Scientist: The target is a bacterial type-4 uracil-DNA glycosylase, an enzyme that removes uracil from DNA. The site spans helices, strands and loops, and the binder is a nanobody.

Target: MPRENDLTPVFEGYLSTLRFLREMGIETLPLPKESPMPIHDEPVPSEPEPREERRDPALLLKELEEGLVNCTRCKLAKGRNKLVFGEGNPDADLMFVGEGPGRDEDIQGRPFVGRAGQLLTRIINAMKMKRSDVYIANIVKCRPPNNRNPEPDEVLACKPFLMKQIEIIRPRVICALGSVAFQNLMETKASISKFRGTLYPWRDEIFIIPTFHPAFLLRNPKKKREVWEDMQKIMAFLSKGGV

Starting nanobody: QVQLQESGGGLVQAGGSLRLSCAASGNINDNTYFGWYRQAPGKERELVASIINGELTKYADSVKGRFTISRDNAKNTVYLQMNSLKPEDTAVYYCAAQVITGGIVKRSGVSGMDYWGQGTQVTVSS

Colleague: The structures are computed, and every verdict on binding is a prediction from a modeled interface, not a measurement. Numbering is sequential along each chain. The binder's CDR2 starts against target Lys194, Phe195 and Tyr200, while its CDR3 residues Gly103 and Val105 form backbone-to-backbone hydrogen bonds with target Leu199.

Scientist: How does a candidate with I52L, N53K, E55M and R107V fare?

Colleague: It is predicted to destabilize the complex greatly. Binder Leu52 gains contact with target Phe195, and Lys53 bonds to the target's Lys194 backbone. But Met55 cannot keep the salt bridge to target Lys194, and Val107 loses hydrogen bonds to the target backbone at Asp204 and Glu205. The polar losses may outweigh the gains, though no swap is isolated.

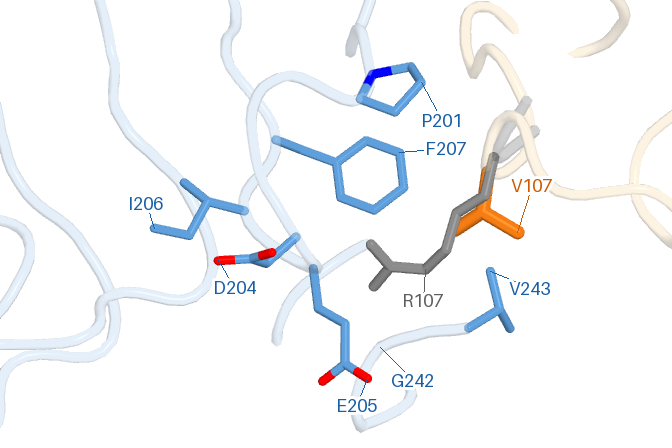
R107V near target Asp204, Glu205 and Phe207, with the old side chain gray, the new one orange and target residues blue. Only one of the repeated predictions is pictured each time, with dashes for its possible hydrogen bonds; the description keeps to bonds found in a majority of the models.

Scientist: What about E55Q, V105N, K106F and R107K on the starting design?

Colleague: They are predicted to impair binding severely. Binder Gln55 reduces the salt bridge to a hydrogen bond, and Lys107 has no lasting contact, although Phe106 lies against target Thr198, Tyr200 and Pro201. The nanobody shifts and loses both backbone bonds to target Leu199, which plausibly hold CDR3 in place.

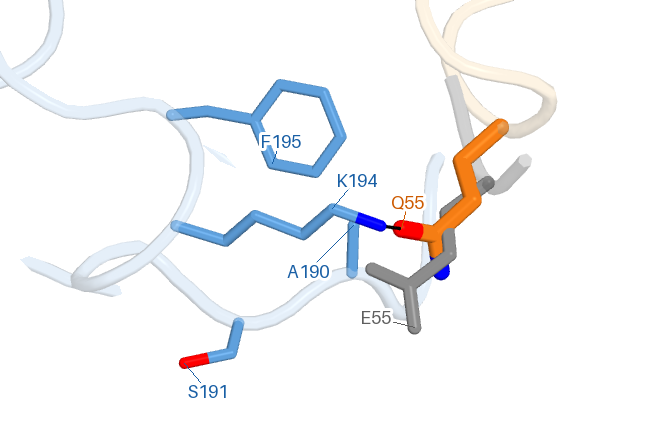
E55Q beside target Ala190, Ser191, Lys194 and Phe195.

Scientist: And N53G alone, in CDR2?

Colleague: That is predicted to improve binding, and it becomes the best design so far. Asparagine rests against target Lys194 and Phe195, whereas glycine hydrogen-bonds to Lys194 through its backbone. Having no side chain may let the loop adopt the shape that bond needs.

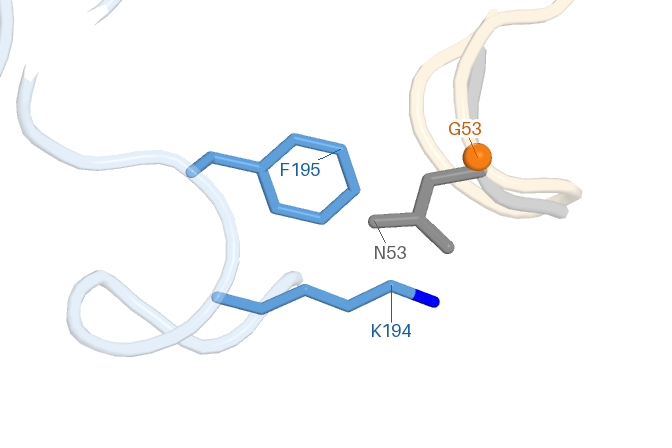
N53G beside target Lys194 and Phe195.

Scientist: What does R107S do on top of that?

Colleague: Predicted binding is about the same, so it is not kept. Here the CDR3 arginine touches target Phe207 and engages Glu205 through a salt bridge and a bond to its backbone. Serine only grazes target Pro201. Those polar bonds may barely repay the cost of shedding water.

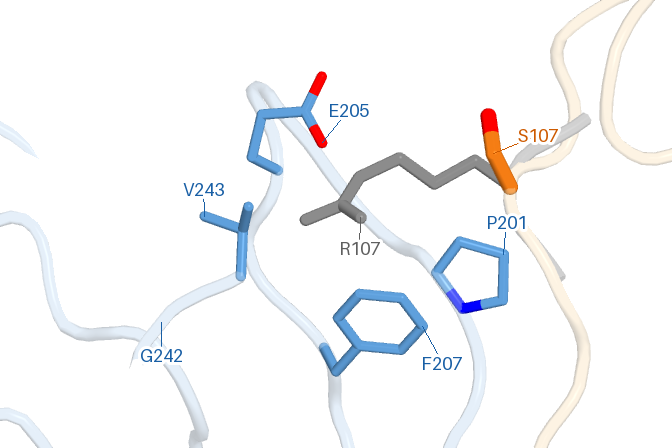
R107S near target Pro201, Glu205 and Phe207.

Scientist: And the neighboring swap, S108Y?

Colleague: It leaves predicted stability essentially level and is set aside. Tyrosine settles against target Pro201, which serine hardly reaches, but binder Arg107 loses its bond to the target's Glu205 backbone.

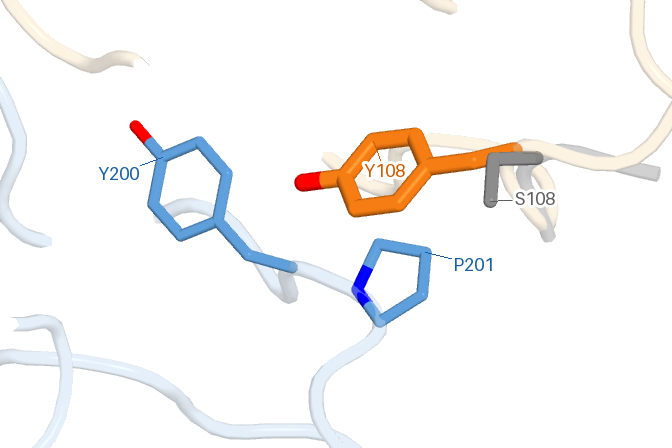
S108Y beside target Tyr200 and Pro201.

Scientist: Suppose I104L, K106R, R107S and S108Y come together in CDR3.

Colleague: This candidate is predicted to stabilize the complex, and all four swaps join Gly53 in the best design so far. Binder Ile104 touches only target Leu199, while leucine, branching farther from the backbone, also reaches Phe207 and Phe237. Binder Tyr108 meets target Pro201, and Arg106 and Ser107 just brush the surface. Elsewhere, binder Ile52 gains target Phe195, and binder Lys58 loses a bond to the target's Trp202 backbone. Fuller hydrophobic packing by Leu104 is a tempting explanation, since R107S and S108Y are each neutral alone, but the credit belongs to the set.

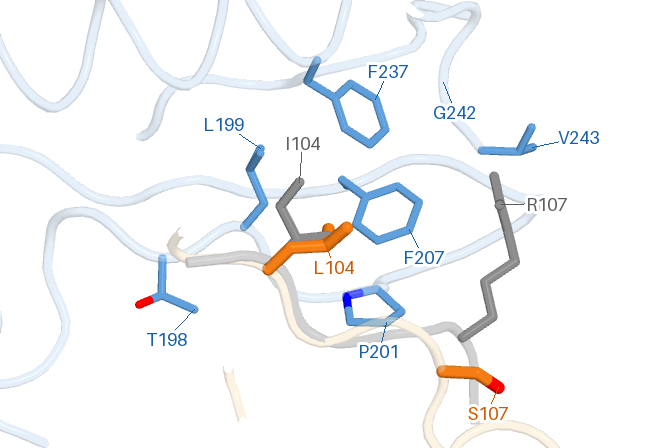
I104L and R107S near target Leu199, Pro201, Phe207 and Phe237.

Scientist: What follows from I52Y, E55V, V105L and S107I?

Colleague: Binding is predicted to be badly impaired. Beforehand, binder Ile52 and Val105 both contact target Tyr200, and Glu55 bonds to the target's Ser191 backbone. Larger residues might crowd the tyrosine, and valine's side chain cannot hydrogen-bond, but the candidate has no reliable placement to confirm either idea.

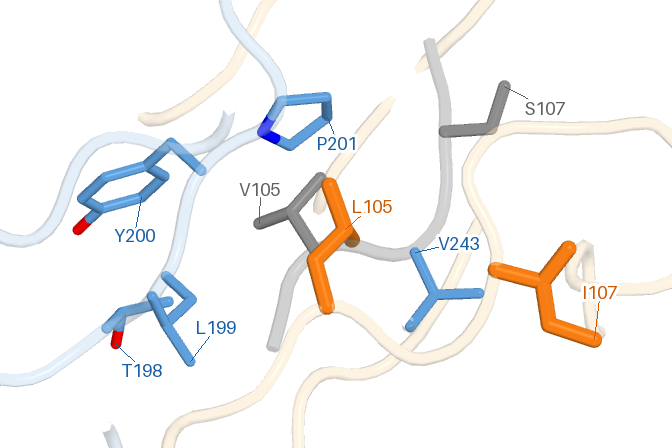
V105L and S107I near target Leu199, Tyr200 and Pro201.

Scientist: How about T101V in CDR3?

Colleague: Predicted binding hardly moves. Neither threonine nor the similarly shaped valine holds a contact with the target, and threonine stays.

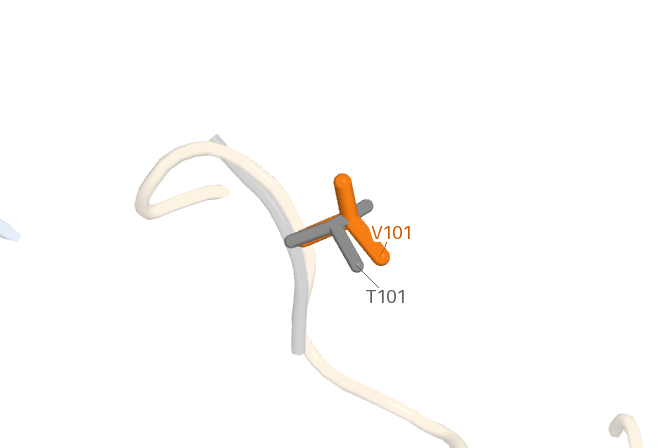
T101V, with no target residue close enough to draw.

Scientist: And I28V in CDR1?

Colleague: The complex is predicted to be about as stable. The swap trims a carbon from a side chain that does not engage the target, and it is dropped.

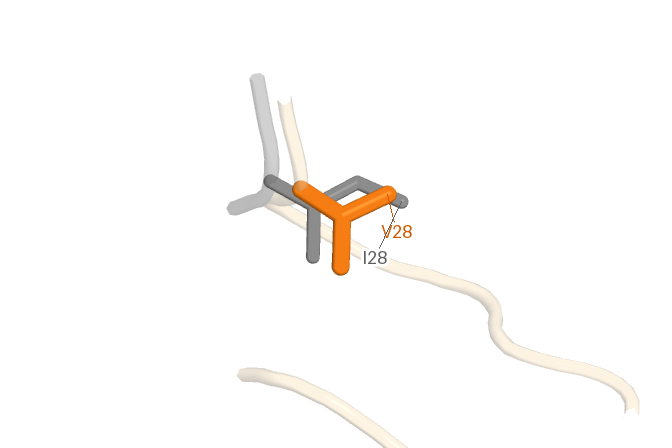
I28V, with no target residue in drawing range.

Scientist: What does T57I do?

Colleague: It is predicted to be neutral and is not adopted. Although this position lies in CDR2, neither residue finds a steady partner on the target.

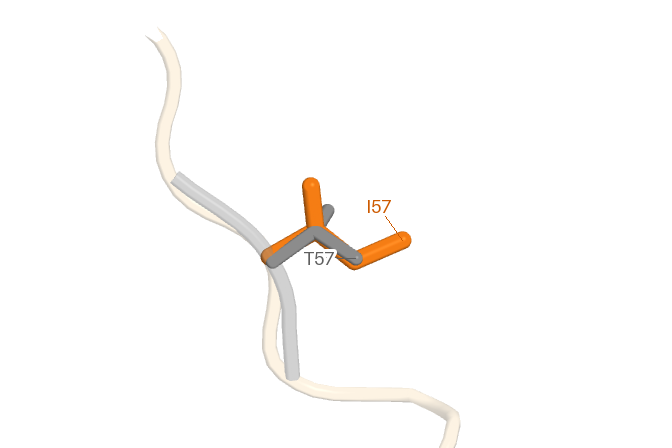
T57I, with no target residue near enough to show.

Scientist: What about N29P?

Colleague: No real change in binding is predicted, so asparagine remains. Proline restricts the backbone, but this CDR1 position lacks lasting target contact either way.

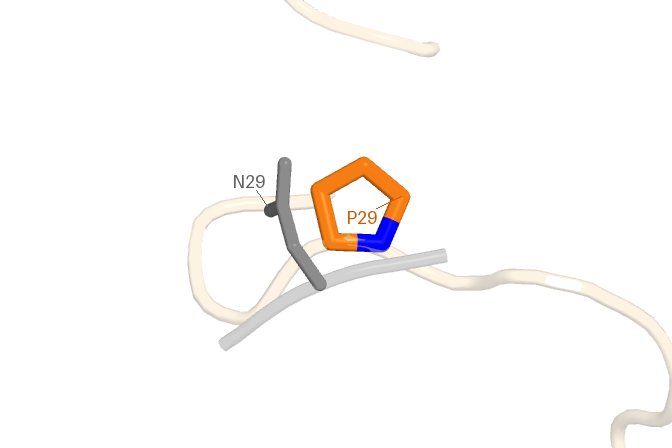
N29P, with no target residue close enough to appear.

Scientist: And G53I, back in CDR2?

Colleague: That swap is predicted to destabilize the complex, so glycine stays. Isoleucine leans on target Lys194 and Phe195, as asparagine does, and the backbone hydrogen bond disappears. Both comparisons suggest that the bond, or glycine's flexibility, is worth more here than side-chain packing.

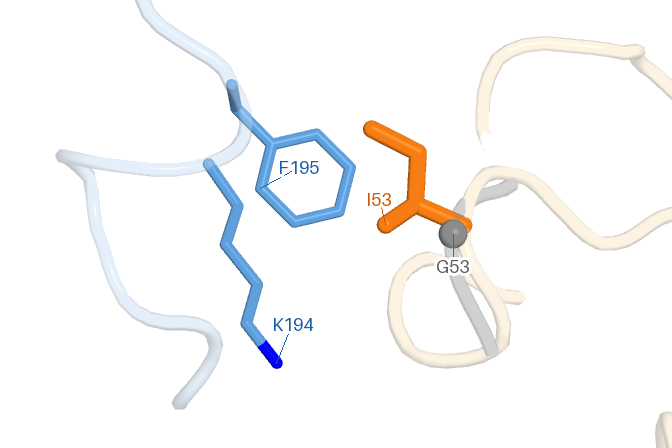
G53I beside target Lys194 and Phe195.

Scientist: How does G112A compare?

Colleague: Predicted binding holds steady, and the swap is not retained. Unlike Gly53, this CDR3 glycine has no persistent target contact, and alanine adds none.

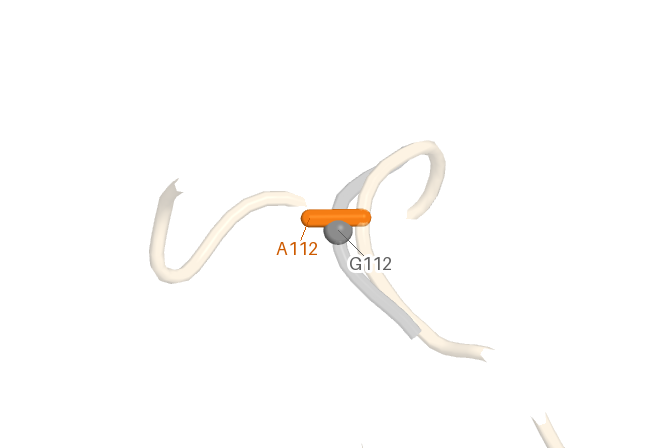
G112A, with no target residue near enough to draw.

Scientist: What happens with L104G?

Colleague: It is predicted to impair binding, so leucine remains. Leucine covers target Leu199, Phe207 and Phe237, whereas glycine merely skims Thr198, Leu199 and Val243. This single swap supports the idea that the patch needs a sizable nonpolar partner.

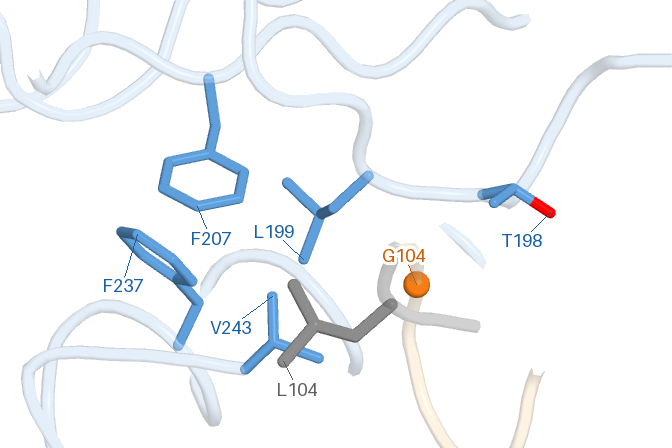
L104G near target Leu199, Phe207 and Phe237.

Scientist: And I52M, G53L, L56Q and L104S together?

Colleague: They are predicted to destabilize the complex sharply. In the best design so far, binder Leu56 nestles against target Met186, Thr188, Phe195 and Tyr200. Making both it and Leu104 polar probably sacrifices hydrophobic packing, and Gly53 is lost too. No dependable binding arrangement emerges, so the new contacts are unknown.

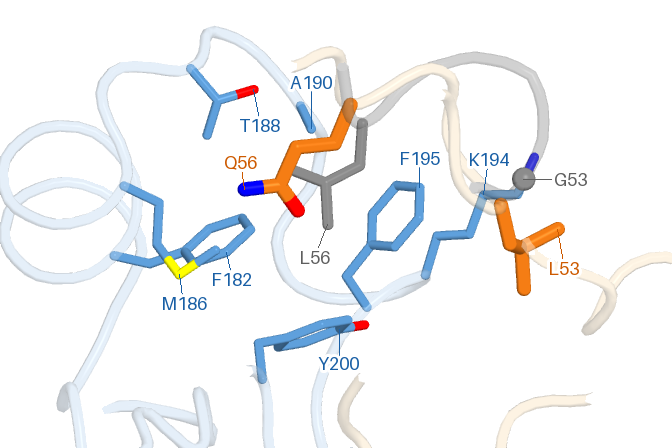
L56Q and G53L laid onto the earlier design's pose, near target Met186, Lys194, Phe195 and Tyr200.

Scientist: What about I52M, L56Y, V105I and R106F?

Colleague: This candidate is predicted to impair binding greatly and is discarded. Binder Ile52, Leu56 and Val105 all touch target Tyr200, while Arg106 is peripheral. Reshaping all three may spoil the fit despite largely nonpolar replacements, but the placement is too uncertain to tell.

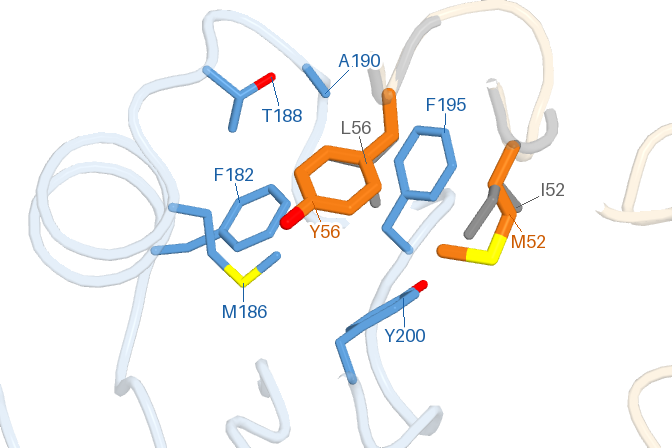
L56Y and I52M laid onto the earlier design's pose, near target Met186, Phe195 and Tyr200.

Scientist: And F34L in CDR1?

Colleague: Predicted stability is much the same, and phenylalanine stays. Neither side chain makes a sustained contact with the target.

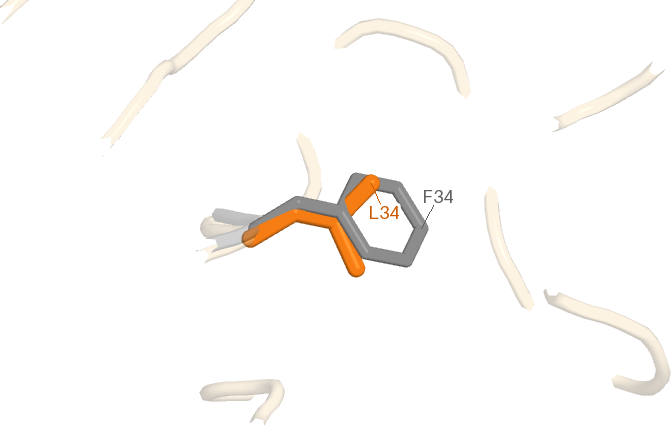
F34L, with no target residue within drawing distance.

Scientist: Which design is best overall?

Colleague: The one carrying N53G, I104L, K106R, R107S and S108Y. It is predicted to improve binding greatly over the start, and its interface is modeled with confidence.

Final nanobody: QVQLQESGGGLVQAGGSLRLSCAASGNINDNTYFGWYRQAPGKERELVASIIGGELTKYADSVKGRFTISRDNAKNTVYLQMNSLKPEDTAVYYCAAQVITGGLVRSYGVSGMDYWGQGTQVTVSS

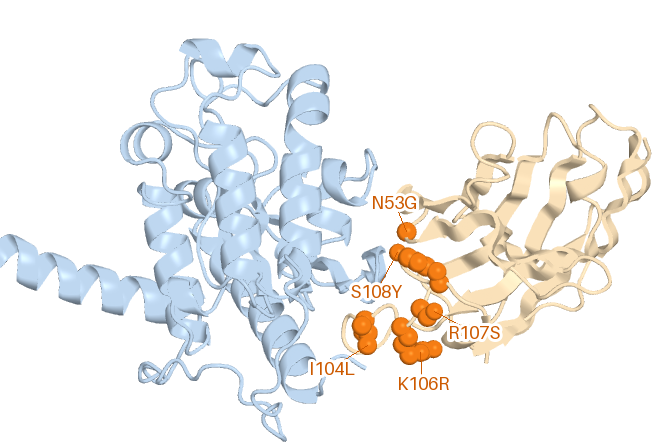
The whole final complex, with the target pale blue, the binder pale orange and side chains that differ from the start as orange spheres.

Scientist: So what does this target want from a binder?

Colleague: The predictions favor hydrophobic packing supported by backbone hydrogen bonds. In CDR2, that means glycine at 53 bonding to target Lys194, and aliphatic Ile52 and Leu56 against target Phe195 and Tyr200. Binder Glu55 adds a bond to the target's Ser191 backbone. In CDR3, Gly103 and Val105 pair with the backbone of target Leu199, Leu104 covers target Leu199, Phe207 and Phe237, and Tyr108 rests on target Pro201.

They argue against bulk at binder position 53, stripping the side chain from 104, and changing several core contacts at once, though positions 52, 55, 56 and 105 are never varied alone. The charge at 107 appears dispensable, and the swaps at positions without target contact bring no predicted gain.